The binder covered a face of Entamoeba profilin built mostly from strands, with glycines and small polar residues at one end and aromatic, aliphatic and charged side chains toward the other. The structures and binding outcomes described here were all predicted by computer, and none was measured.

Target sequence: MIRLQHNKVNNDPLLIKAREMTKEFHGNGGNCIVNGVTYTYSAIEFFEGAQRMYIATINRNGQLSNGKASCLPEAYAQAFKSFIQ

Starting binder, a helical miniprotein of 92 residues: EWRELAEKASKKLPKESQYIIAQAANLIKLKIVAVKGRLSEETIERIRRESLAYMKALAEEIIEQGIEDLEEVRRRAKKKIDKVDELIRRLQ

Modelled complex:
């Protein structure tokens, strides 16, 4: 059974936040708050041949999620998806 | 910085090993964020420097010894993460 979750995902506050997570969100890591919930984040640059890649990690209350993509907002978006209802 | 680690790893390691190292580095960064408000900035910077050195040593070990077994890469990465946990405990 396929739910219409992709529409919820596109408008989800976490994915809205991920779109804002540009190059300033690369480095020593940090915290952000979305709807009163604190997420701890980190990302690191990586290369697959000549292709620049980012691996992003999100922690919510001890639960870790990773994402990988060629741009930073998308890597974070993938990492946030596991926390979306 | 962590970019320096990624650049070294990207030129000399297969991508699966690089992913394991990168995920370990991100986990270490999250552990440091978790204690940032409880420790002085001087102590946090010391932890960052030593953690980076641990992860550089990991990458060098894997390259120099030609380690291709991903379970061995994971085991060695965990040892460095454990060293970071011990370092944080000791400097609190």
């Amino acid at each position: 059974m396929i739910r219409l979750q992709h529409n919820k995902v596109n408008n989800d506050p976490l994915l809205i936040k991920a779109r804002e997570m540009t190059k300033e969100f690369h480095g020593n890591g940090g915290n952000c708050i979305v709807n009163g919930v604190t997420y701890t984040y980190s990302a690191i640059e990586f290369f697959e041949g000549a292709q620049r890649m980012y691996i992003a990690t999100i922690n919510r209350n001890g639960q870790l999620s990773n994402g990988k993509a060629s741009c930073l907002p998308e890597a974070y978006a993938q990492a946030f998806k596991s926390f979306i209802q | 910085e962590w970019r320096e680690l990624a650049e070294k790893a990207s030129k000399k390691l297969p991508k699966e090993s690089q992913y394991i190292i990168a995920q370990a580095a991100n986990l270490i960064k999250l552990k440091i964020v978790a204690v940032k408000g409880r420790l002085s900035e001087e102590t946090i910077e010391r932890i960052r420097r030593e953690s980076l050195a641990y992860m550089k040593a990991l990458a060098e070990e894997i390259i120099e010894q030609g380690i291709e077994d991903l379970e061995e890469v994971r085991r060695r990465a965990k040892k460095k993460i454990d060293k970071v946990d011990e370092l944080i405990r000791r400097l609190q």

The binder's second helix lay across this face from the target's Lys68 to its Gly29, while the first helix ran alongside target residues Ile44 to Phe47. Each variant was made from the running best, initially the starting design.

The first variant combined A9L, A25P, V33I and R48M. The binder's Ala9 had no steady target contact, Ala25 grazed the target's Ile44, Val33 rested on target Gly29, Gly30 and Thr40, and Arg48, in the third helix, met target Asn28. The modeled complex suggested that these substitutions greatly loosened binding, and they were dropped. Ile33 kept valine's partners and Pro25 packed against Ile44, but Met48 lost Asn28. Proline disrupts a helix's backbone hydrogen bonding, making it a plausible but unproven cause.

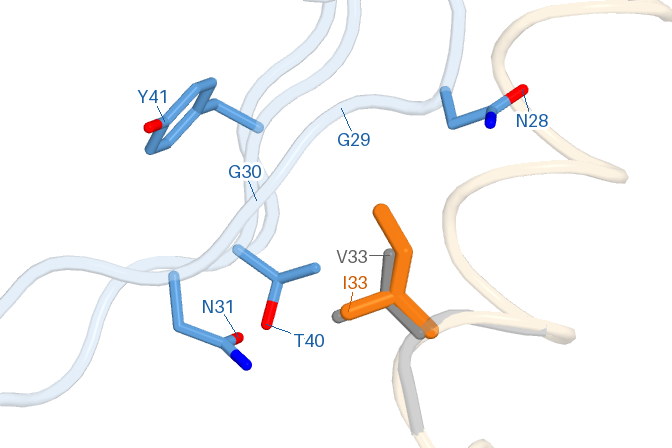
V33I near target Gly29, Gly30 and Thr40, with the old side chain gray, the new one orange and target residues blue. Dashes in these pictures mark polar contacts in a single prediction; the text counts only contacts that most of the models share.

Next came S10F, Y19W, N26Y and R48Q. The binder's Ser10 touched target Phe47, Tyr19 hydrogen-bonded to target Glu48 and Lys68, Asn26 to target Ser42, Thr57 and the Ile55 backbone, and Arg48 met target Asn28. With these changes, the binder was predicted to grip far worse. The model could not place it reliably, so new contacts could not be read. Three enlarged interface side chains may simply not have fitted.

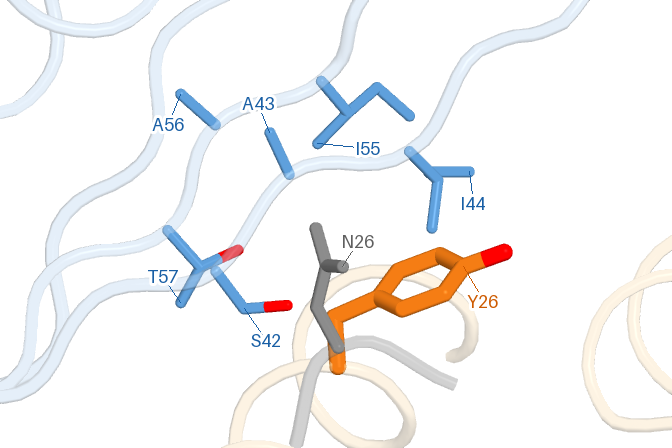
N26Y beside target Ser42, Ala43, Ile55 and Thr57.

Q18M and Q23L replaced two glutamines in the second helix, where Gln18 lay against target Phe46 and Gln23 only brushed target Ile55 and Asn66. This binder outperformed the running best in predicted binding, and both substitutions were carried forward. Met18 stayed on Phe46, and Leu23 packed against Ile55. Nonpolar side chains probably suited these hydrophobic partners better than amides did, although the two contributions were not separated.

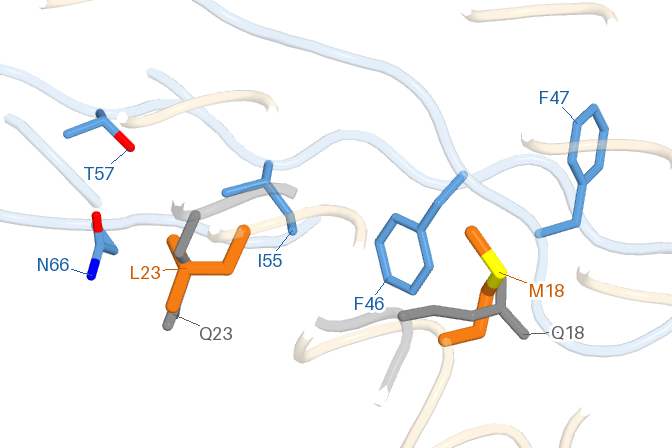
Q23L and Q18M with target Phe46, Ile55 and Asn66.

K15R and L30T altered the binder's Lys15, which touched target Glu48, and Leu30, which covered target Thr40, Tyr41 and Thr57. The variant was expected to bind less tightly and was set aside. Arg15 retained Glu48, whereas Thr30 reached only Thr57. The shorter, more polar threonine likely left part of leucine's patch uncovered.

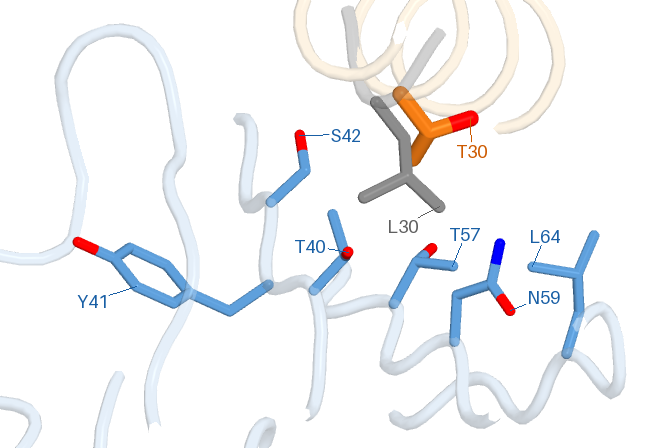
L30T facing target Thr40, Tyr41 and Thr57.

In the variant with E7R and L23V, the replaced residues were Glu7, on target Phe47, and Leu23, on target Ile55. The computed bond with the target was about as strong as in the running best, which stayed in place. Arg7 still lay on Phe47, and Val23 shifted to target Asn66 while the binder's Ala22 picked up Ile55. That exchange may have compensated for the smaller side chain.

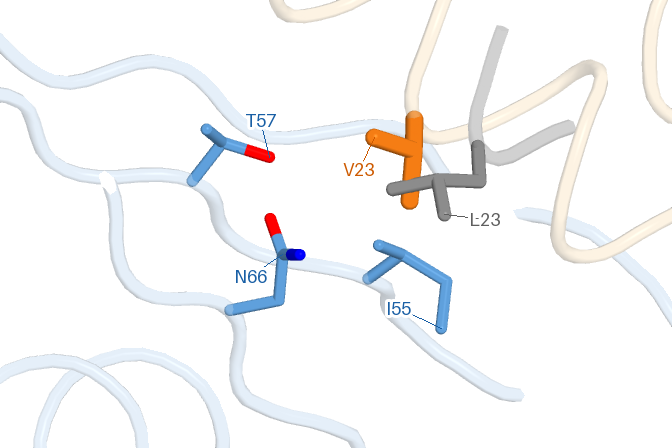
L23V near target Ile55, Thr57 and Asn66.

K29E and L30R changed neighbors in the second helix. Lys29 hydrogen-bonded to the target backbone at Gly27 and Ala43, and Leu30 sat on target Thr40, Tyr41 and Thr57. In the model, the pair left the binder much worse at binding. Arg30 formed hydrogen bonds to target Thr40, Ser42 and Thr57, but Glu29 merely skimmed target Asn28, and the binder's Asn26 lost bonds to the target backbone. Glutamate cannot donate to backbone carbonyls as lysine can, and arginine's new bonds may not have repaid the cost of burying a charge.

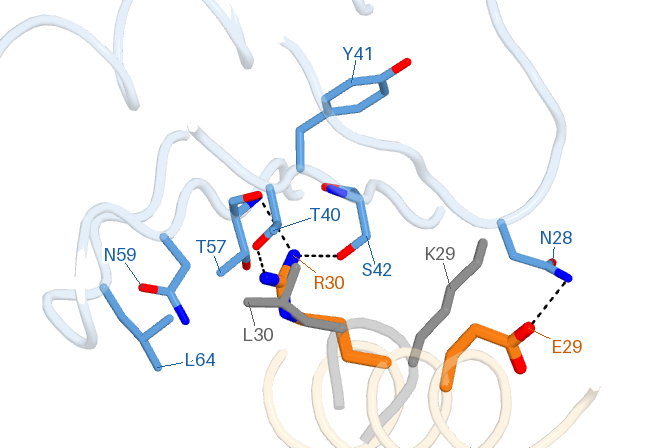
L30R and K29E with target Asn28, Thr40, Ser42 and Thr57.

V33A and A34V swapped two side chains, of which Val33 covered target Gly29, Gly30 and Thr40 and Ala34 had no lasting target contact. The model suggested that the swap loosened binding sharply, and it yielded no dependable arrangement of the complex. Alanine may have been too short to reach the glycines, or the branched valine may have disturbed the binder at position 34.

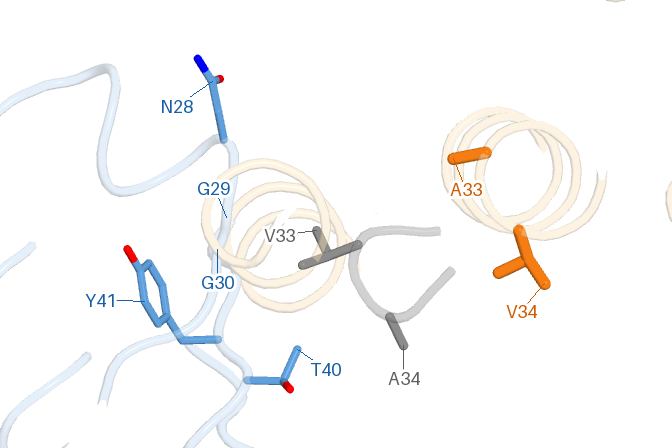
V33A and A34V, laid onto the earlier design's pose, near target Gly29, Gly30 and Thr40.

Another variant brought together E1S, A6S, E7K and T43D. The binder's Glu1 and Thr43 made no steady target contact, Ala6 grazed target Glu45 and Phe47, and Glu7 lay on Phe47. With this set, the binder gripped the target better in the prediction, and all four substitutions entered the running best. Ser6 packed on target Phe46, Lys7 kept Phe47, and the binder's Ser10 gained a hydrogen bond to the backbone of target Gly49. Ser1 and Asp43 stayed off the interface. The first helix may have settled more favorably, but no single substitution could be credited.

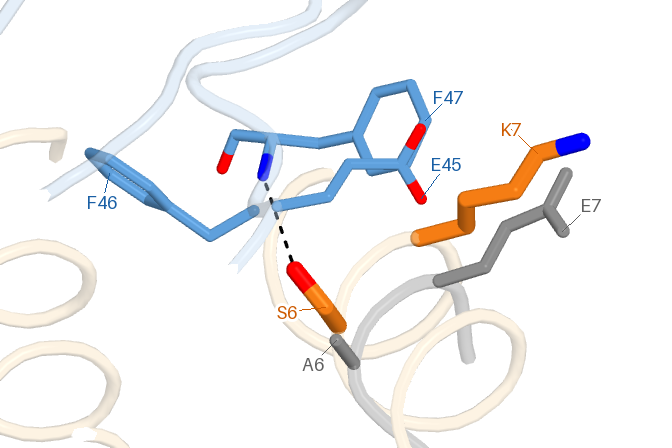
A6S and E7K alongside target Glu45, Phe46 and Phe47.

W2F and L30F introduced two phenylalanines. Trp2 had packed on target Ile44 and hydrogen-bonded to the Glu45 backbone, while Leu30 covered target Thr40, Tyr41, Ser42 and Thr57. This binder fell short of the running best in modeled binding. Phe2 added target Phe46 but lacked the indole NH for the hydrogen bond. Phe30 traded Thr57 for target Asn59 and Leu64, and the binder's Val33 lost Thr40. Either the missing bond or a poorly fitting ring could have been responsible.

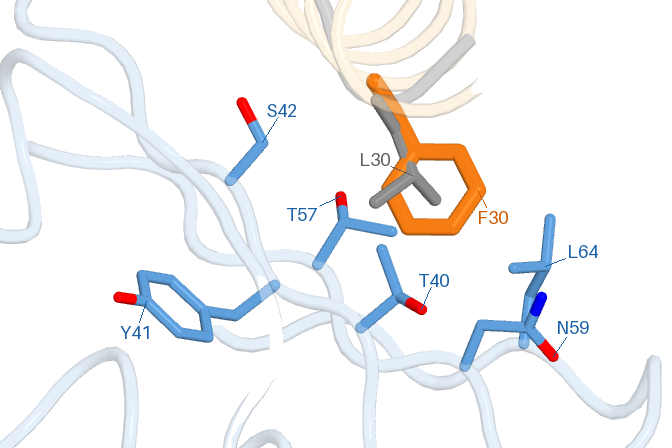
L30F among target Thr40, Tyr41, Ser42, Thr57, Asn59 and Leu64.

K15R returned, now with M18L, at positions where Lys15 touched target Glu48 and Met18 touched target Phe46. The binder was expected to bind about as tightly, and neither change was kept. Arg15 held Glu48, while Leu18 only brushed Phe46 and its neighbors. Close packing at position 18 thus seemed dispensable, and the apparent tolerance of arginine pointed to L30T as the likelier cause of the earlier loss.

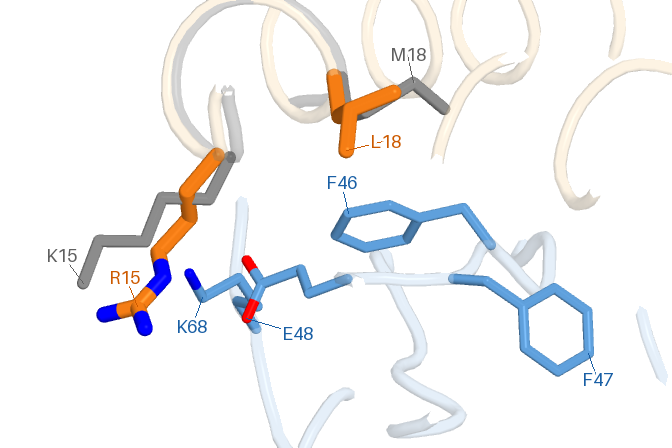
M18L and K15R near target Phe46, Phe47 and Glu48.

Y19F and A22E acted on Tyr19, then lying against target Ile55 and Lys68, and Ala22, against target Phe46. The predicted bond was weaker than in the running best. Both new residues kept those partners, but the binder's Trp2 lost target Ile44 and Glu45, and Arg3 stopped packing on Glu45. A larger, charged side chain beside Phe46 may have displaced the first helix, though a role for the missing tyrosine hydroxyl could not be excluded.

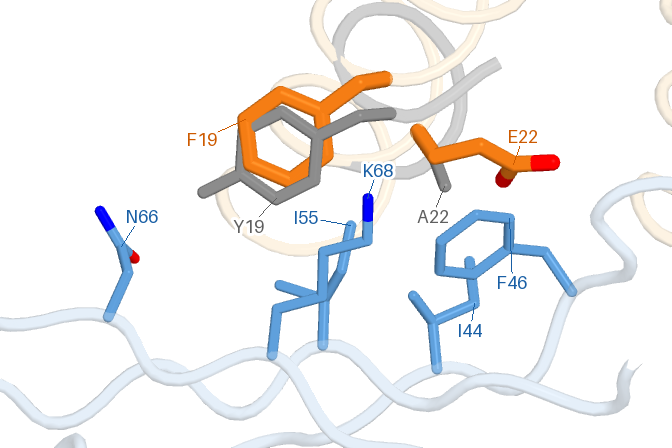
Y19F and A22E with target Phe46, Ile55 and Lys68.

L23A shortened the binder's leucine on target Ile55 and Asn66. It came with N26Q, which lengthened an asparagine hydrogen-bonded to the target's Ser42 and Thr57 and to its backbone at Ser42, Ala43 and Ile55. Together they appeared to leave the modeled binder worse at binding. Ala23 hardly reached Ile55, Gln26 lost the bonds to Ala43 and Ile55, and the binder's Leu30 came away from target Thr40, Tyr41 and Ser42. Glutamine's extra methylene probably put its amide out of register, and alanine's reduced packing may have added to the cost.

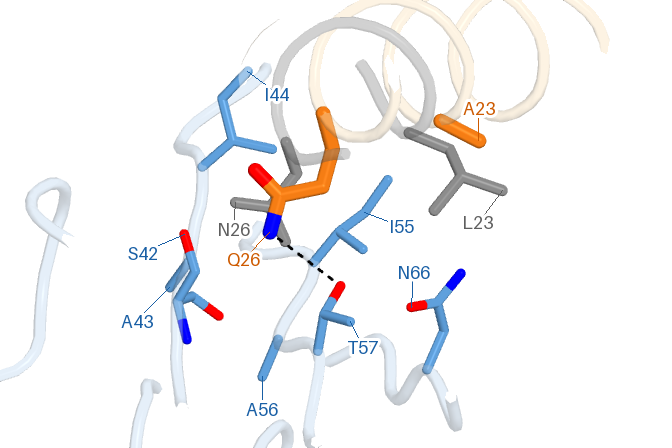
N26Q and L23A near target Ser42, Ala43, Ile55, Thr57 and Asn66.

M18K and L30S put polar residues in place of Met18, on target Phe46, and Leu30, on target Thr40, Tyr41, Ser42 and Thr57. The modeled complex indicated much looser binding. Lys18 left Phe46, and both new side chains made only glancing contacts. Since looser packing at position 18 had been tolerated, uncovering leucine's patch was the likelier cause, though lysine's charge may also have mattered.

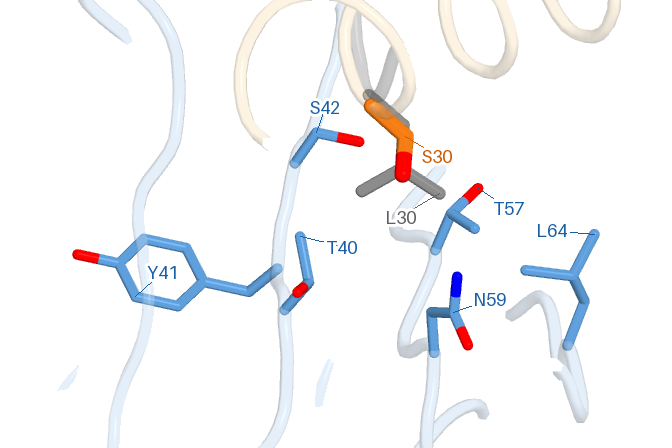
L30S opposite target Thr40, Tyr41, Ser42 and Thr57.

S10A and S17F replaced two binder serines. Ser10 touched target Phe47, Glu48 and Gly49 and hydrogen-bonded to the Gly49 backbone, whereas Ser17 had no regular target contact. The predicted grip was about the same, so the running best stood. Ala10 kept Phe47 and Gly49 without the hydrogen bond, and Phe17 remained clear of the target. That bond apparently contributed little.

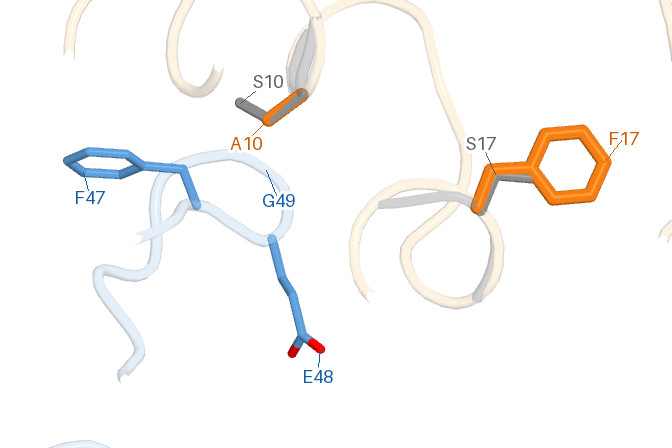
S10A and S17F, with target Phe47, Glu48 and Gly49.

K7L, L23Y, L27F and K29G were made together. The binder's Lys7 lay on target Phe47, Leu23 on target Ile55 and Asn66, and Leu27 just reached target Thr57 and Leu64. Lys29 packed on target Asn28 and Ile44 and bonded to the Ala43 backbone. This variant underperformed the running best in predicted binding. Leu7 and Tyr23 kept the old partners and Phe27 packed on Leu64, but Gly29 gave up lysine's contacts. That loss, along with glycine's poor helix propensity, may have outweighed any added packing.

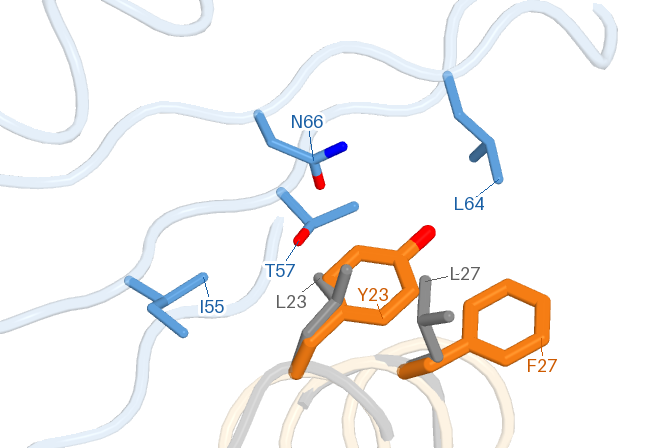
L23Y and L27F beside target Ile55, Thr57, Leu64 and Asn66.

S10E and L23F changed the binder's serine at the target's Phe47 to Gly49 turn and its leucine on target Ile55 and Asn66. The binder was expected to bind less tightly. Glu10 retained Phe47 and a hydrogen bond to Gly49, while Phe23 touched Asn66 but not Ile55. Valine had lost Ile55 without a predicted penalty, so the ring's bulk, or a negative charge near target Glu48, was the more plausible explanation.

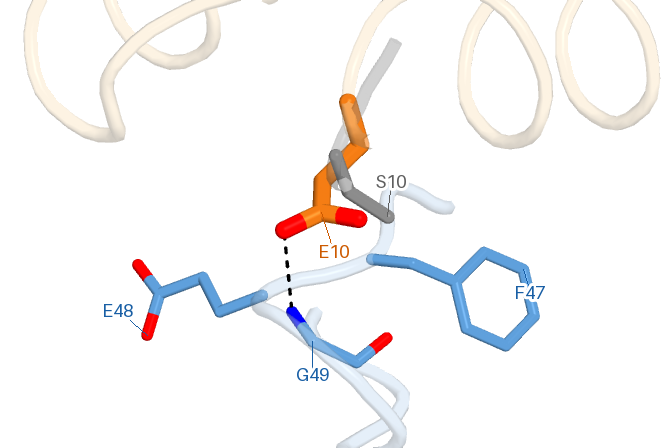
S10E next to target Phe47, Glu48 and Gly49.

R3I, S10Y, L23W and K29H involved both interface helices. The binder's Arg3 formed a salt bridge with target Glu45, Ser10 sat at the Gly49 turn, Leu23 met target Ile55 and Asn66, and Lys29 bonded to the target's Ala43 backbone. The computed bond with the target was far weaker. Ile3 could not form the salt bridge, Tyr10 lost the Gly49 hydrogen bond, Trp23 lost Asn66, and His29 bonded to target Ser42 instead of Ala43. The lost charge pair and the bulky rings could each have contributed.

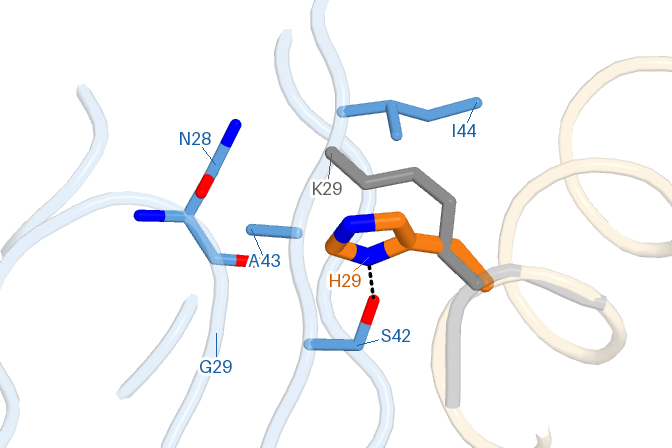
K29H near target Asn28, Ser42, Ala43 and Ile44.

The best design overall carried E1S, A6S, E7K, Q18M, Q23L and T43D. It was predicted to bind far better than the starting design, with a confidently modeled interface.

Final sequence: SWRELSKKASKKLPKESMYIIALAANLIKLKIVAVKGRLSEEDIERIRRESLAYMKALAEEIIEQGIEDLEEVRRRAKKKIDKVDELIRRLQ

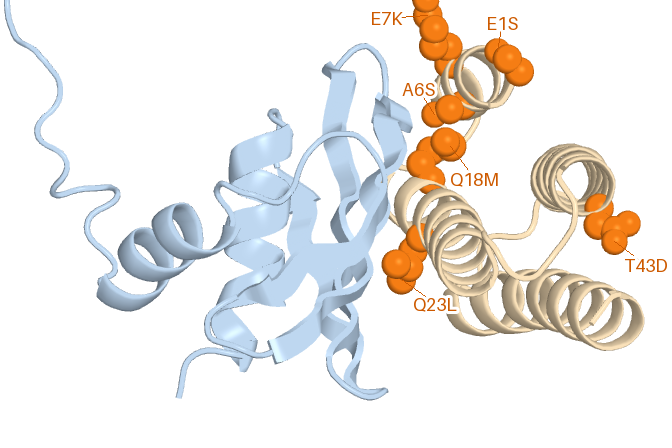
The final complex, with the target pale blue, the binder pale orange and side chains that differ from the start as orange spheres.

The predictions favored a second helix with Asn26 hydrogen-bonded among the target's Ser42, Ala43, Ile55 and Thr57, and Leu30 covering the target's Thr40 to Ser42 stretch and Thr57. Every variant that replaced either residue fared worse, although each carried other changes too. The same was true of Lys29, which reached the target backbone, and Val33, over the target's glycines. Toward the other end, the models preferred a medium-sized aliphatic residue at binder position 23 near target Ile55, methionine or leucine at 18 and alanine at 22 beside target Phe46, and Tyr19 against target Lys68.

On the first helix, they favored keeping Trp2 on target Ile44, Arg3 paired with target Glu45, and a small serine or alanine at position 10, with Ser6 and Lys7 lining the target's phenylalanines. They argued against aromatic rings at binder positions 10, 23, 26 and 30, polar or charged replacements for Leu30, acidic residues at 10, 22 and 29, and proline or glycine within the second helix.